# Mutating a minibinder against a Pseudomonadota acyl-CoA thioesterase

The binder covers a surface of this acyl-CoA thioesterase made up of an exposed β-strand, a neighboring helical patch rich in phenylalanine, and several loops, including a proline-rich stretch near the C-terminus. All structures and binding outcomes described here come from computational prediction, and none has been measured.

Target sequence: MTSPFTSTSAVRFHHTDPASYVFFPRYFEMIQAAVEDWFTIALGINYADLINHDRVGFPTVRTECDFHKPSRLGDSVELTIYVERLGGSSITVQFVGRVKGEERLRARSVLVAISLEDGRPRPLDPALRVQIDAYIARQGTLPPAHARDVKAPPPPATKPTTQAAQAARPA

Starting minibinder, 80 residues: SRMDEYADESSDNPLWRVFLRVARRYVAAGKRLLSVSINANRIIMLFPDPGSYVREYIKEGFRVREIASNGFVYVIVERR

Predicted complex (target, then binder):
Amino acid sequence: MTSPFTSTSAVRFHHTDPASYVFFPRYFEMIQAAVEDWFTIALGINYADLINHDRVGFPTVRTECDFHKPSRLGDSVELTIYVERLGGSSITVQFVGRVKGEERLRARSVLVAISLEDGRPRPLDPALRVQIDAYIARQGTLPPAHARDVKAPPPPATKPTTQAAQAARPA
Amino acid sequence: SRMDEYADESSDNPLWRVFLRVARRYVAAGKRLLSVSINANRIIMLFPDPGSYVREYIKEGFRVREIASNGFVYVIVERR
């Protein structure tokens, strides 16, 4: 039986723009809270203790978010967490955000374990790896996206990439 | 890696403040963000509008570009 962790964040006035919709950067505050809750509640590893006592941080090196439908003041955003990949020092996490069962956003973040003593990447502690592996075994499958399979074109090239078609504009 | 090389709100990277400023301009114009991609050096935002947007240059430390493609507009904020 699958049982992914879900963190719930109520949309408050300070999250919203004048039209009462969530100002989208505030979703990243909710995502961060969901990650901290995931560590503490789902993995059983107190996030604050990692910082304060173990001196290990988990900063984000990359995040992506697709917004399907806005959320409003008074909504509760339910962020469900799926681990996509567990590396030596990194954790790739996906988020599905819903309001009353309707998907409003999807996000993907790459977290890296660092020593807070020198700021350098370090291996994930074995105890943490055990807990994440156990979570992966029980989380189930990330639900496929619906109705929004028509996608925007790829972003323009900003550095040499496999998306060389954008850079192939006679330049 | 240093703390200012990470793409999260707890870093000293001012990219987040530029991100907020740019985002507020588009929201004020009634535009809805479809997607965002963020790392330590760059933010890429996608808006669902066939038109072009006027962008203010961010003079210290960042460049902001606007690129229209197939009825969408990408807004790119980069560290120099």

Every mutation is in the binder. Each mutant is built on the running best and compared with it, beginning with the starting design.

## Y6L, D8G and I67D

Binder Tyr6 lies against target Pro59, Thr60, Val61 and Ile114. Binder Asp8 hydrogen-bonds to the backbone of target Thr60, and binder Ile67 rests on target Pro156.

Replacing all three is expected to leave affinity about the same, so the running best stands. The pose shifts: Leu6 only grazes the target, Gly8 has no steady partner, and Asp67 still meets target Pro156. The contacts do not explain why these losses cost so little.

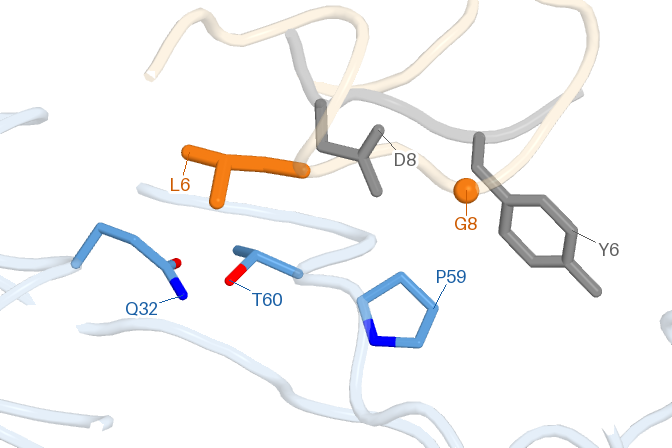
Y6L and D8G near target Gln32, Pro59 and Thr60, with the old binder overlaid on the new pose, old side chains gray, new ones orange and target residues blue. Here and below, any dashes link polar atoms that lie close in one sampled model; some don't hold up in repeat predictions, and the text doesn't count them.

## V27I, L33F and N70T

Val27, on the binder's first helix, touches target Asp17, Phe23 and Phe24. In the binder's loops, Leu33 sits against target Phe24 and Phe67, while Asn70 has no lasting contact.

This mutant is expected to reduce affinity sharply and is set aside. No reliable pose emerges. Added bulk at position 27 or 33 may crowd the target's phenylalanines.

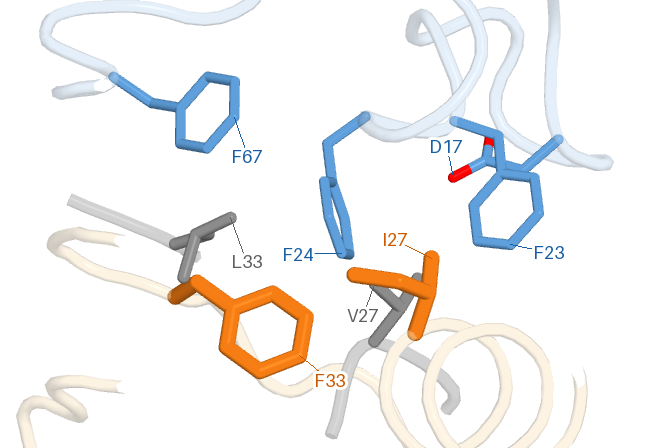
V27I and L33F with target Asp17, Phe23, Phe24 and Phe67.

## S1Y and L33W

Binder Ser1, which has no regular partner, becomes tyrosine. Binder Leu33, beside target Phe24 and Phe67, becomes tryptophan.

A large reduction in affinity is expected, and the binder cannot be placed with confidence. Since Ser1 lies outside the interface, the likelier cause is an indole ring too large for the space at position 33.

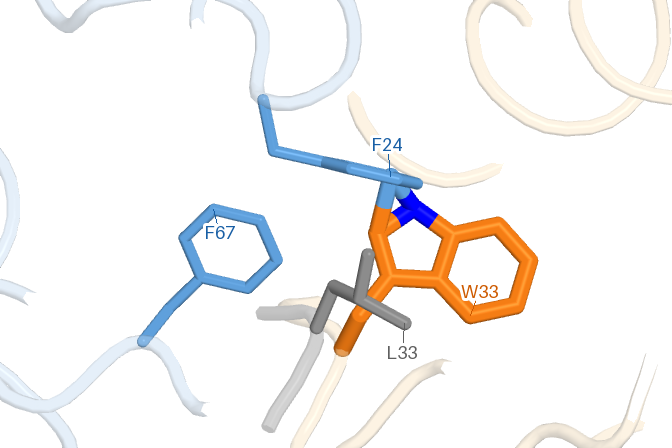
L33W beside target Phe24 and Phe67.

## R32Y, L34F and V36Y

Binder Arg32 brushes target Pro70. On the binder's first strand, Leu34 and Val36 form backbone hydrogen bonds with target Phe67 and Cys65, respectively, and the valine side chain meets target Phe28 and Phe67.

Together the mutations are expected to reduce affinity greatly, and they leave no dependable pose. Tyrosine may not fit where Val36 sits, which could pry the paired strands apart, though its effect is not isolated.

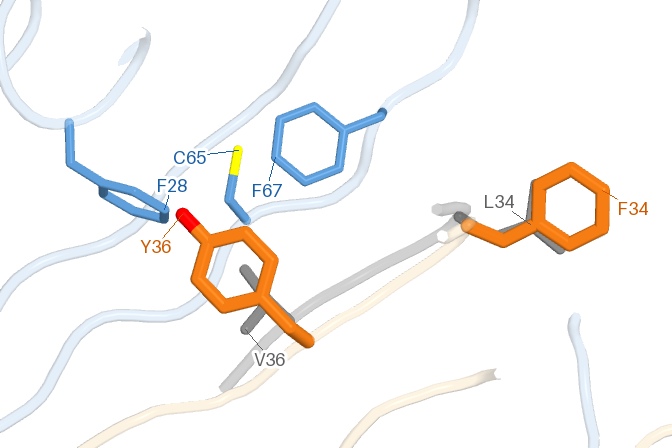
V36Y and L34F overlaid on the earlier pose, with target Phe28, Cys65 and Phe67.

## Y6T, I38L and I67G

Binder Ile38 pairs its backbone with target Thr63 and leans on target Phe28. Binder Tyr6 covers the patch around target Pro59 and Ile114, and binder Ile67 touches target Pro156.

Expected affinity falls steeply, with no convincing placement of the binder. Other replacements at positions 6 and 67 are tolerated in the first mutant, which casts suspicion on the loss of β-branched, strand-favoring Ile38. Glycine at position 67 could also loosen the binder's sheet.

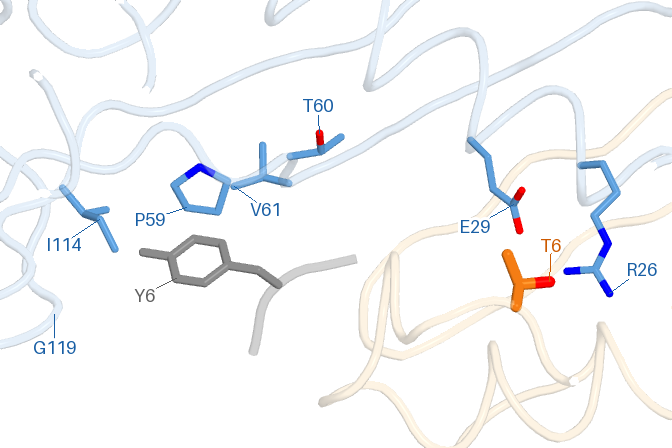
Y6T overlaid on the earlier pose, near target Pro59, Thr60, Val61 and Ile114.

## Y6L, N39V and S69Y

Binder Tyr6, next to target Pro59 and Val61, again becomes leucine. Binder Asn39 lightly touches target Val61 and Arg62, and binder Ser69 just reaches target Pro153.

The combination is expected to reduce affinity severely, and its pose is uncertain. Y6L also appears in the neutral first mutant, so N39V or S69Y seems more likely responsible, but the faint original contacts do not show why.

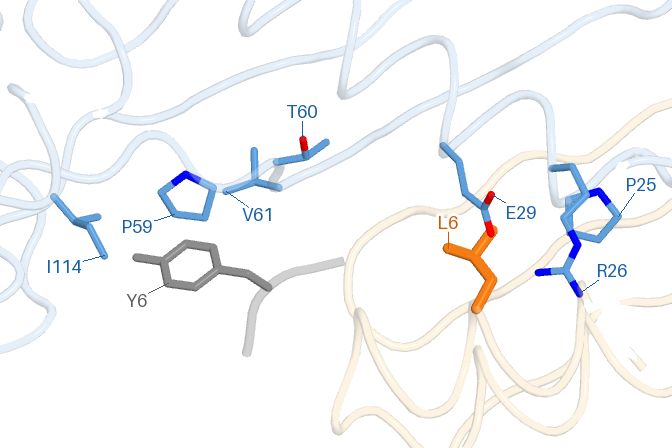
Y6L overlaid on the earlier pose, with target Pro59, Thr60, Val61 and Ile114.

## R32M and I67A

Binder Arg32, in glancing contact with target Pro70, loses its charge. Binder Ile67, against target Pro156, is trimmed to alanine.

Much lower affinity is expected, and no trustworthy complex forms. These modest contacts do not account for so large an effect. The starting design remains the running best.

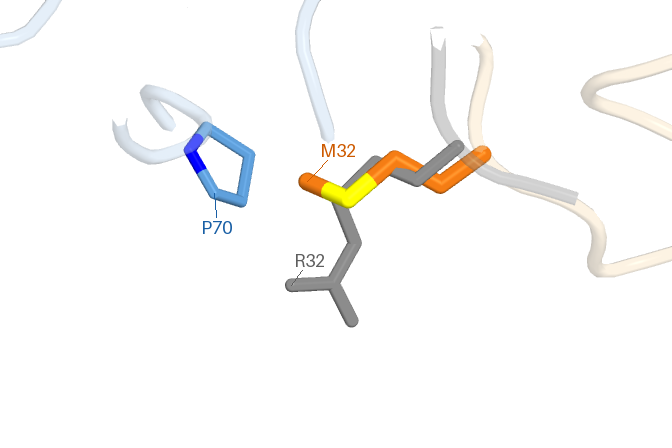
R32M overlaid on the earlier pose, beside target Pro70.

## E9N and L33F

Binder Glu9 lies near the like charge of target Glu29, and binder Leu33 contacts target Phe24 and Phe67.

This pair is expected to reduce affinity substantially, and the binder finds no settled position. Removing a charge repulsion should, if anything, help. All three mutants with an aromatic residue at position 33 fare badly despite different accompanying mutations, which suggests limited room there.

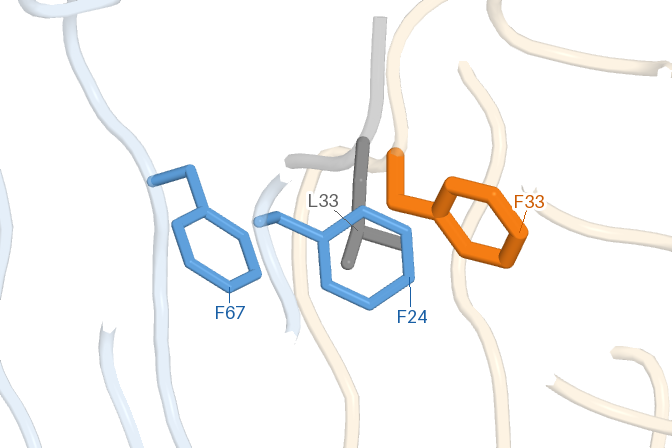
L33F with target Phe24 and Phe67.

## A7I, L20V and L33P

Binder Ala7 shares a backbone hydrogen bond with target Thr60. Leu20, on the binder's helix, touches target Pro25, and binder Leu33 lies against target Phe24 and Phe67.

The mutant is expected to enhance affinity greatly and becomes the running best, with all three mutations carried forward. In a shifted pose, Ile7 keeps the backbone bond and adds side-chain contact along target Thr60 to Thr63. Val20 meets target Phe23, and Pro33 rests on target Phe24.

Elsewhere, binder Arg32 gains a salt bridge to target Asp17 and contact with target Tyr21. Binder Val36 reaches target Phe24, while binder Arg42 loses its hydrogen bond to target Thr158. Isoleucine plausibly buries surface that alanine leaves open, and compact proline may stiffen the loop leading into the first strand. No single mutation can take the credit.

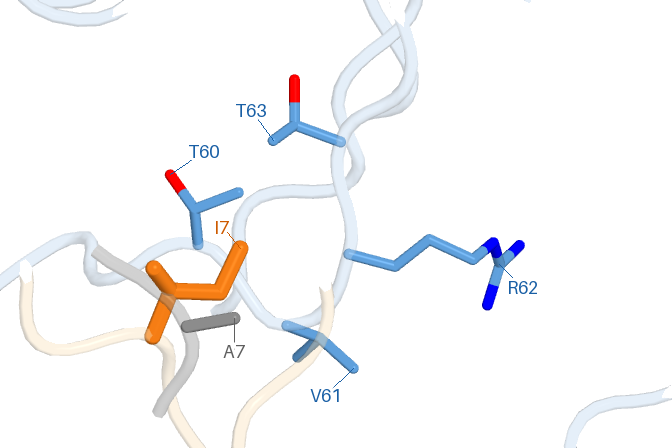
A7I along target Thr60, Val61, Arg62 and Thr63.

## R24M and R42P

Binder Arg24 lies against target Phe23, close to the like charge of target Arg26. Arg42, on the binder's second strand, touches target Thr158 and hydrogen-bonds to the backbone of target Lys159.

A steep reduction in affinity is expected, without a credible pose, and neither mutation is kept. Proline lacks a backbone amide hydrogen and may disrupt the strand, outweighing any relief of repulsion at position 24.

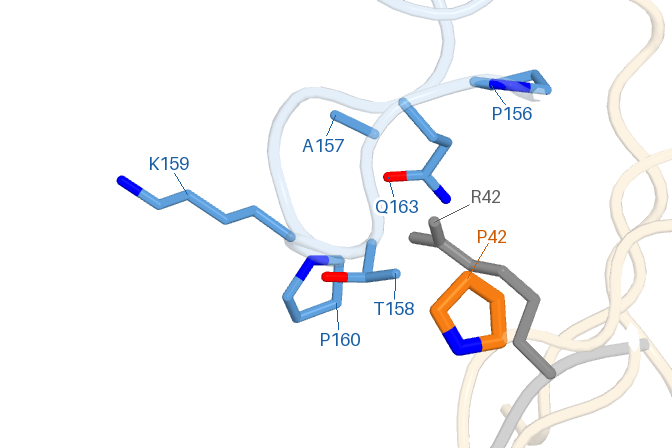
R42P overlaid on the earlier pose, near target Pro156, Ala157, Thr158 and Lys159.

## Y6F and S69K

Binder Tyr6, now against target Pro59, Val61 and Ile114, loses its hydroxyl. Binder Ser69, which skims target Pro153, becomes lysine.

These mutations are expected to enhance affinity, and both enter the running best. Each new residue has the same partners as the old one, but the pose shifts. Binder Pro33 gains target Phe67 and binder Phe47 gains target Phe24, while binder Asn39 leaves target Arg62 and binder Tyr74 loses a hydrogen bond to the backbone of target Pro154. The benefit may be indirect, through better coverage of the target's aromatic patch.

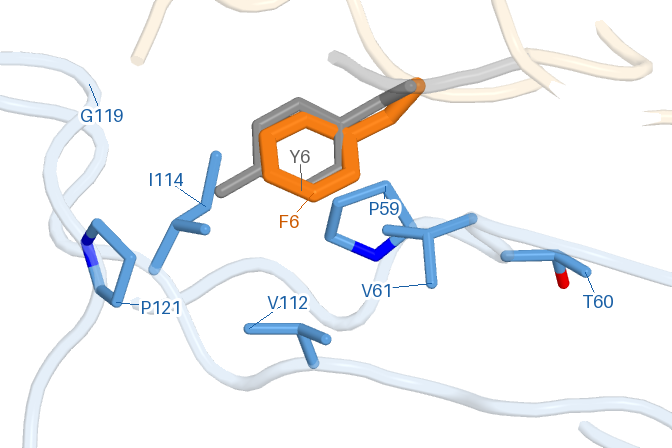
Y6F among target Pro59, Val61, Ile114 and Gly119.

## F6Y, S11E and V20L

Binder Phe6, on target Pro59, Val61 and Ile114, returns to tyrosine. Binder Val20, on target Phe23, returns to leucine. Binder Ser11 is a loop residue with no stable contact.

Affinity is expected to be enhanced, and this mutant takes over as the running best. Tyr6 keeps the ring contacts and hydrogen-bonds to the backbone of target Gly119. Leu20 meets target Pro25, while Glu11 has no steady partner. Binder Ile7 and Lys69 also settle against target Thr63 and Pro153, respectively.

The new hydrogen bond may help in this pose. However, swaps in both directions at positions 6 and 20 accompany gains, so neither preference is established.

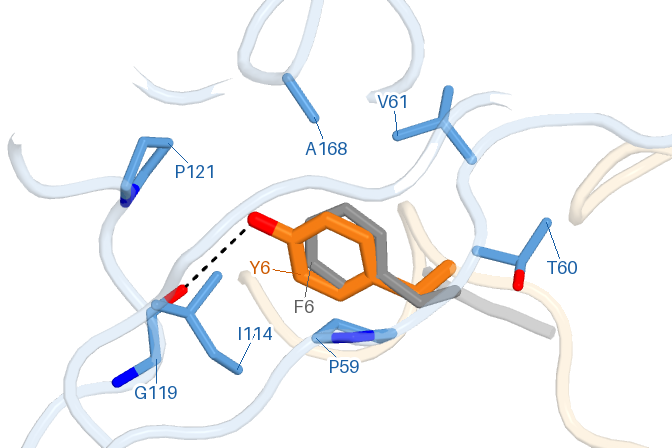
F6Y with target Pro59, Val61, Ile114 and Gly119.

## V27R and L34H

Binder Val27 contacts target Asp17, Phe23 and Phe24. The backbone of binder Leu34 hydrogen-bonds to target Phe67 and Arg148.

The pair is expected to reduce affinity and is dropped. Arg27 touches target Asp17, Pro18 and Phe23, but forms no salt bridge and misses target Phe24. His34 keeps only the bond to target Phe67. Binder Met45 and Phe47 also leave target Phe24, and binder Tyr6 loses its hydrogen bond. A long, charged side chain probably covers this nonpolar patch less well than valine, although L34H may contribute.

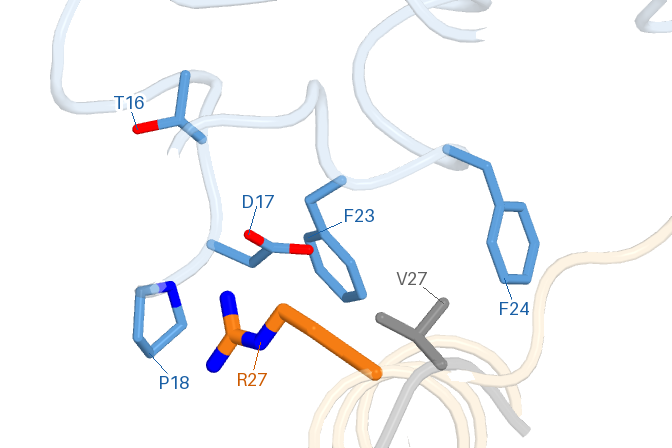
V27R near target Asp17, Pro18, Phe23 and Phe24.

## E5D, F72N and I76V

Binder Glu5 grazes target Val61. On the binder's fifth strand, Phe72 lies along target Val150 to Pro153, and Ile76 touches target Pro156.

Expected affinity is essentially unchanged, so the running best stays. Asp5 keeps the light contact, but Asn72 and Val76 no longer engage the target. Binder Lys69 and Tyr74 lose their packing against target Pro153, and binder Tyr6 loses its hydrogen bond. This tolerance suggests that neither these contacts with the proline-rich stretch nor that bond is essential.

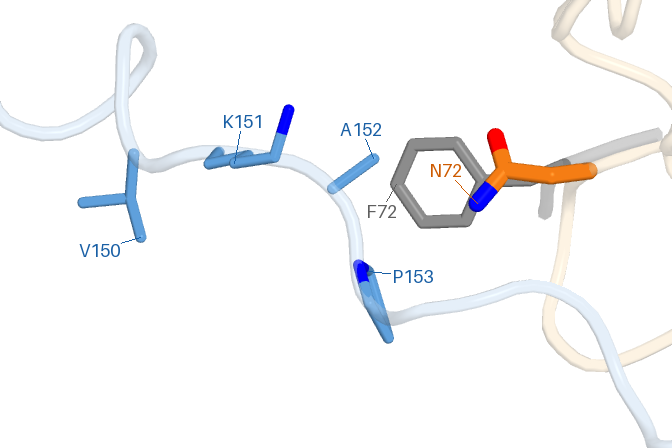
F72N beside target Val150, Lys151, Ala152 and Pro153.

## R2K, A23L and R42G

Binder Arg2 hydrogen-bonds to the backbone of target Asp118 and touches target Gly119. Ala23, on the binder's helix, nestles against target Phe23, Phe24 and Pro25. Binder Arg42 contacts target Thr158.

This set is expected to reduce affinity sharply and is not kept. Lys2 retains only faint contact, and Gly42 has no steady partner. Leu23 meets the same residues as alanine, but the surrounding contacts rearrange. Binder Leu20 and Ile38 gain target Phe23 and Phe24, respectively, while binder Val27 loses target Phe24, binder Ile7 loses target Thr63, and binder Tyr6 loses its hydrogen bond. Leucine may wedge the helix out of position, and glycine may also weaken the second strand.

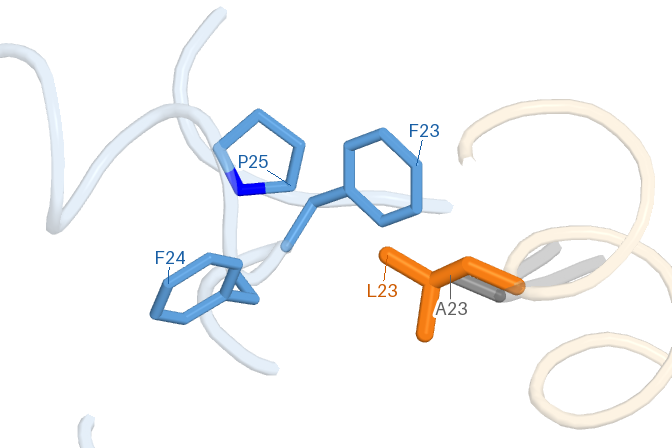
A23L against target Phe23, Phe24 and Pro25.

## L20V, A23F and L34I

Binder Leu20 rests on target Pro25, and binder Ala23 faces target Phe23, Phe24 and Pro25. Binder Leu34 bonds through its backbone to target Phe67 and Arg148.

The expected reduction in affinity is large, and the running best holds. In a shifted pose, Val20 touches target Phe23 and Pro25, the new phenylalanine keeps alanine's partners, and Ile34 loses the bond to target Arg148. Binder Tyr6 and Ile38 gain some packing, but the losses at binder Tyr6, Ile7 and Val27 match those in the A23L mutant. That repetition points to excess bulk at position 23 as a likely cause.

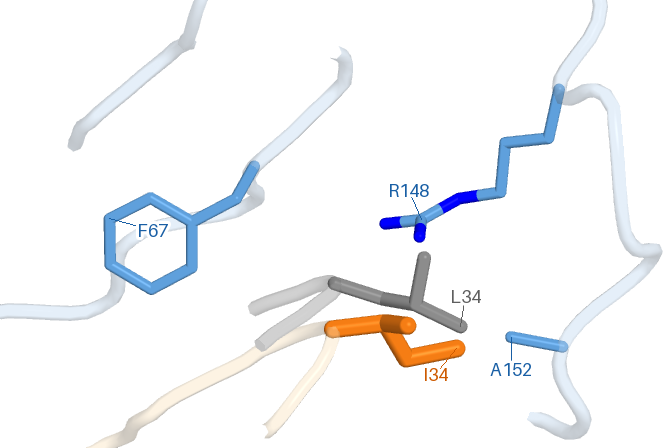
L34I with target Phe67, Arg148 and Ala152.

## The final design and what this target wants

The best design overall is the mutant made with F6Y, S11E and V20L. It differs from the start by A7I, S11E, L33P and S69K, which together are expected to enhance affinity greatly.

Final sequence: SRMDEYIDESEDNPLWRVFLRVARRYVAAGKRPLSVSINANRIIMLFPDPGSYVREYIKEGFRVREIAKNGFVYVIVERR

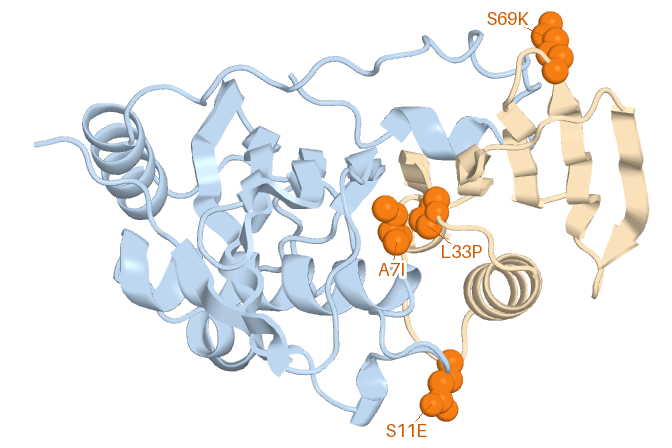
The whole final complex, with the target pale blue, the binder pale orange and side chains that differ from the start as orange spheres.

The predictions favor a binder that pairs with the target's exposed strand while closely covering its aromatic patch. Binder Leu34, Val36 and Ile38 supply backbone bonds to target Phe67, Cys65 and Thr63, with β-branched side chains at 36 and 38 facing target Phe28. Binder Ile7 extends the contact along that strand, beside an aromatic residue at position 6 that covers target Pro59, Val61 and Ile114.

Around target Phe23, Phe24 and Pro25, the favored binder residues are compact and nonpolar: leucine or valine at 20, alanine at 23, valine at 27 and proline at 33. Binder Arg32 adds a salt bridge to target Asp17 at the rim. Packing from binder positions 72 and 76 onto the proline-rich stretch appears more dispensable.

Because every mutant combines mutations, these preferences remain inferences. The predictions disfavor aromatic residues at binder positions 33 and 36, bulky side chains at 23, arginine at 27, and proline or glycine in the strand at 42.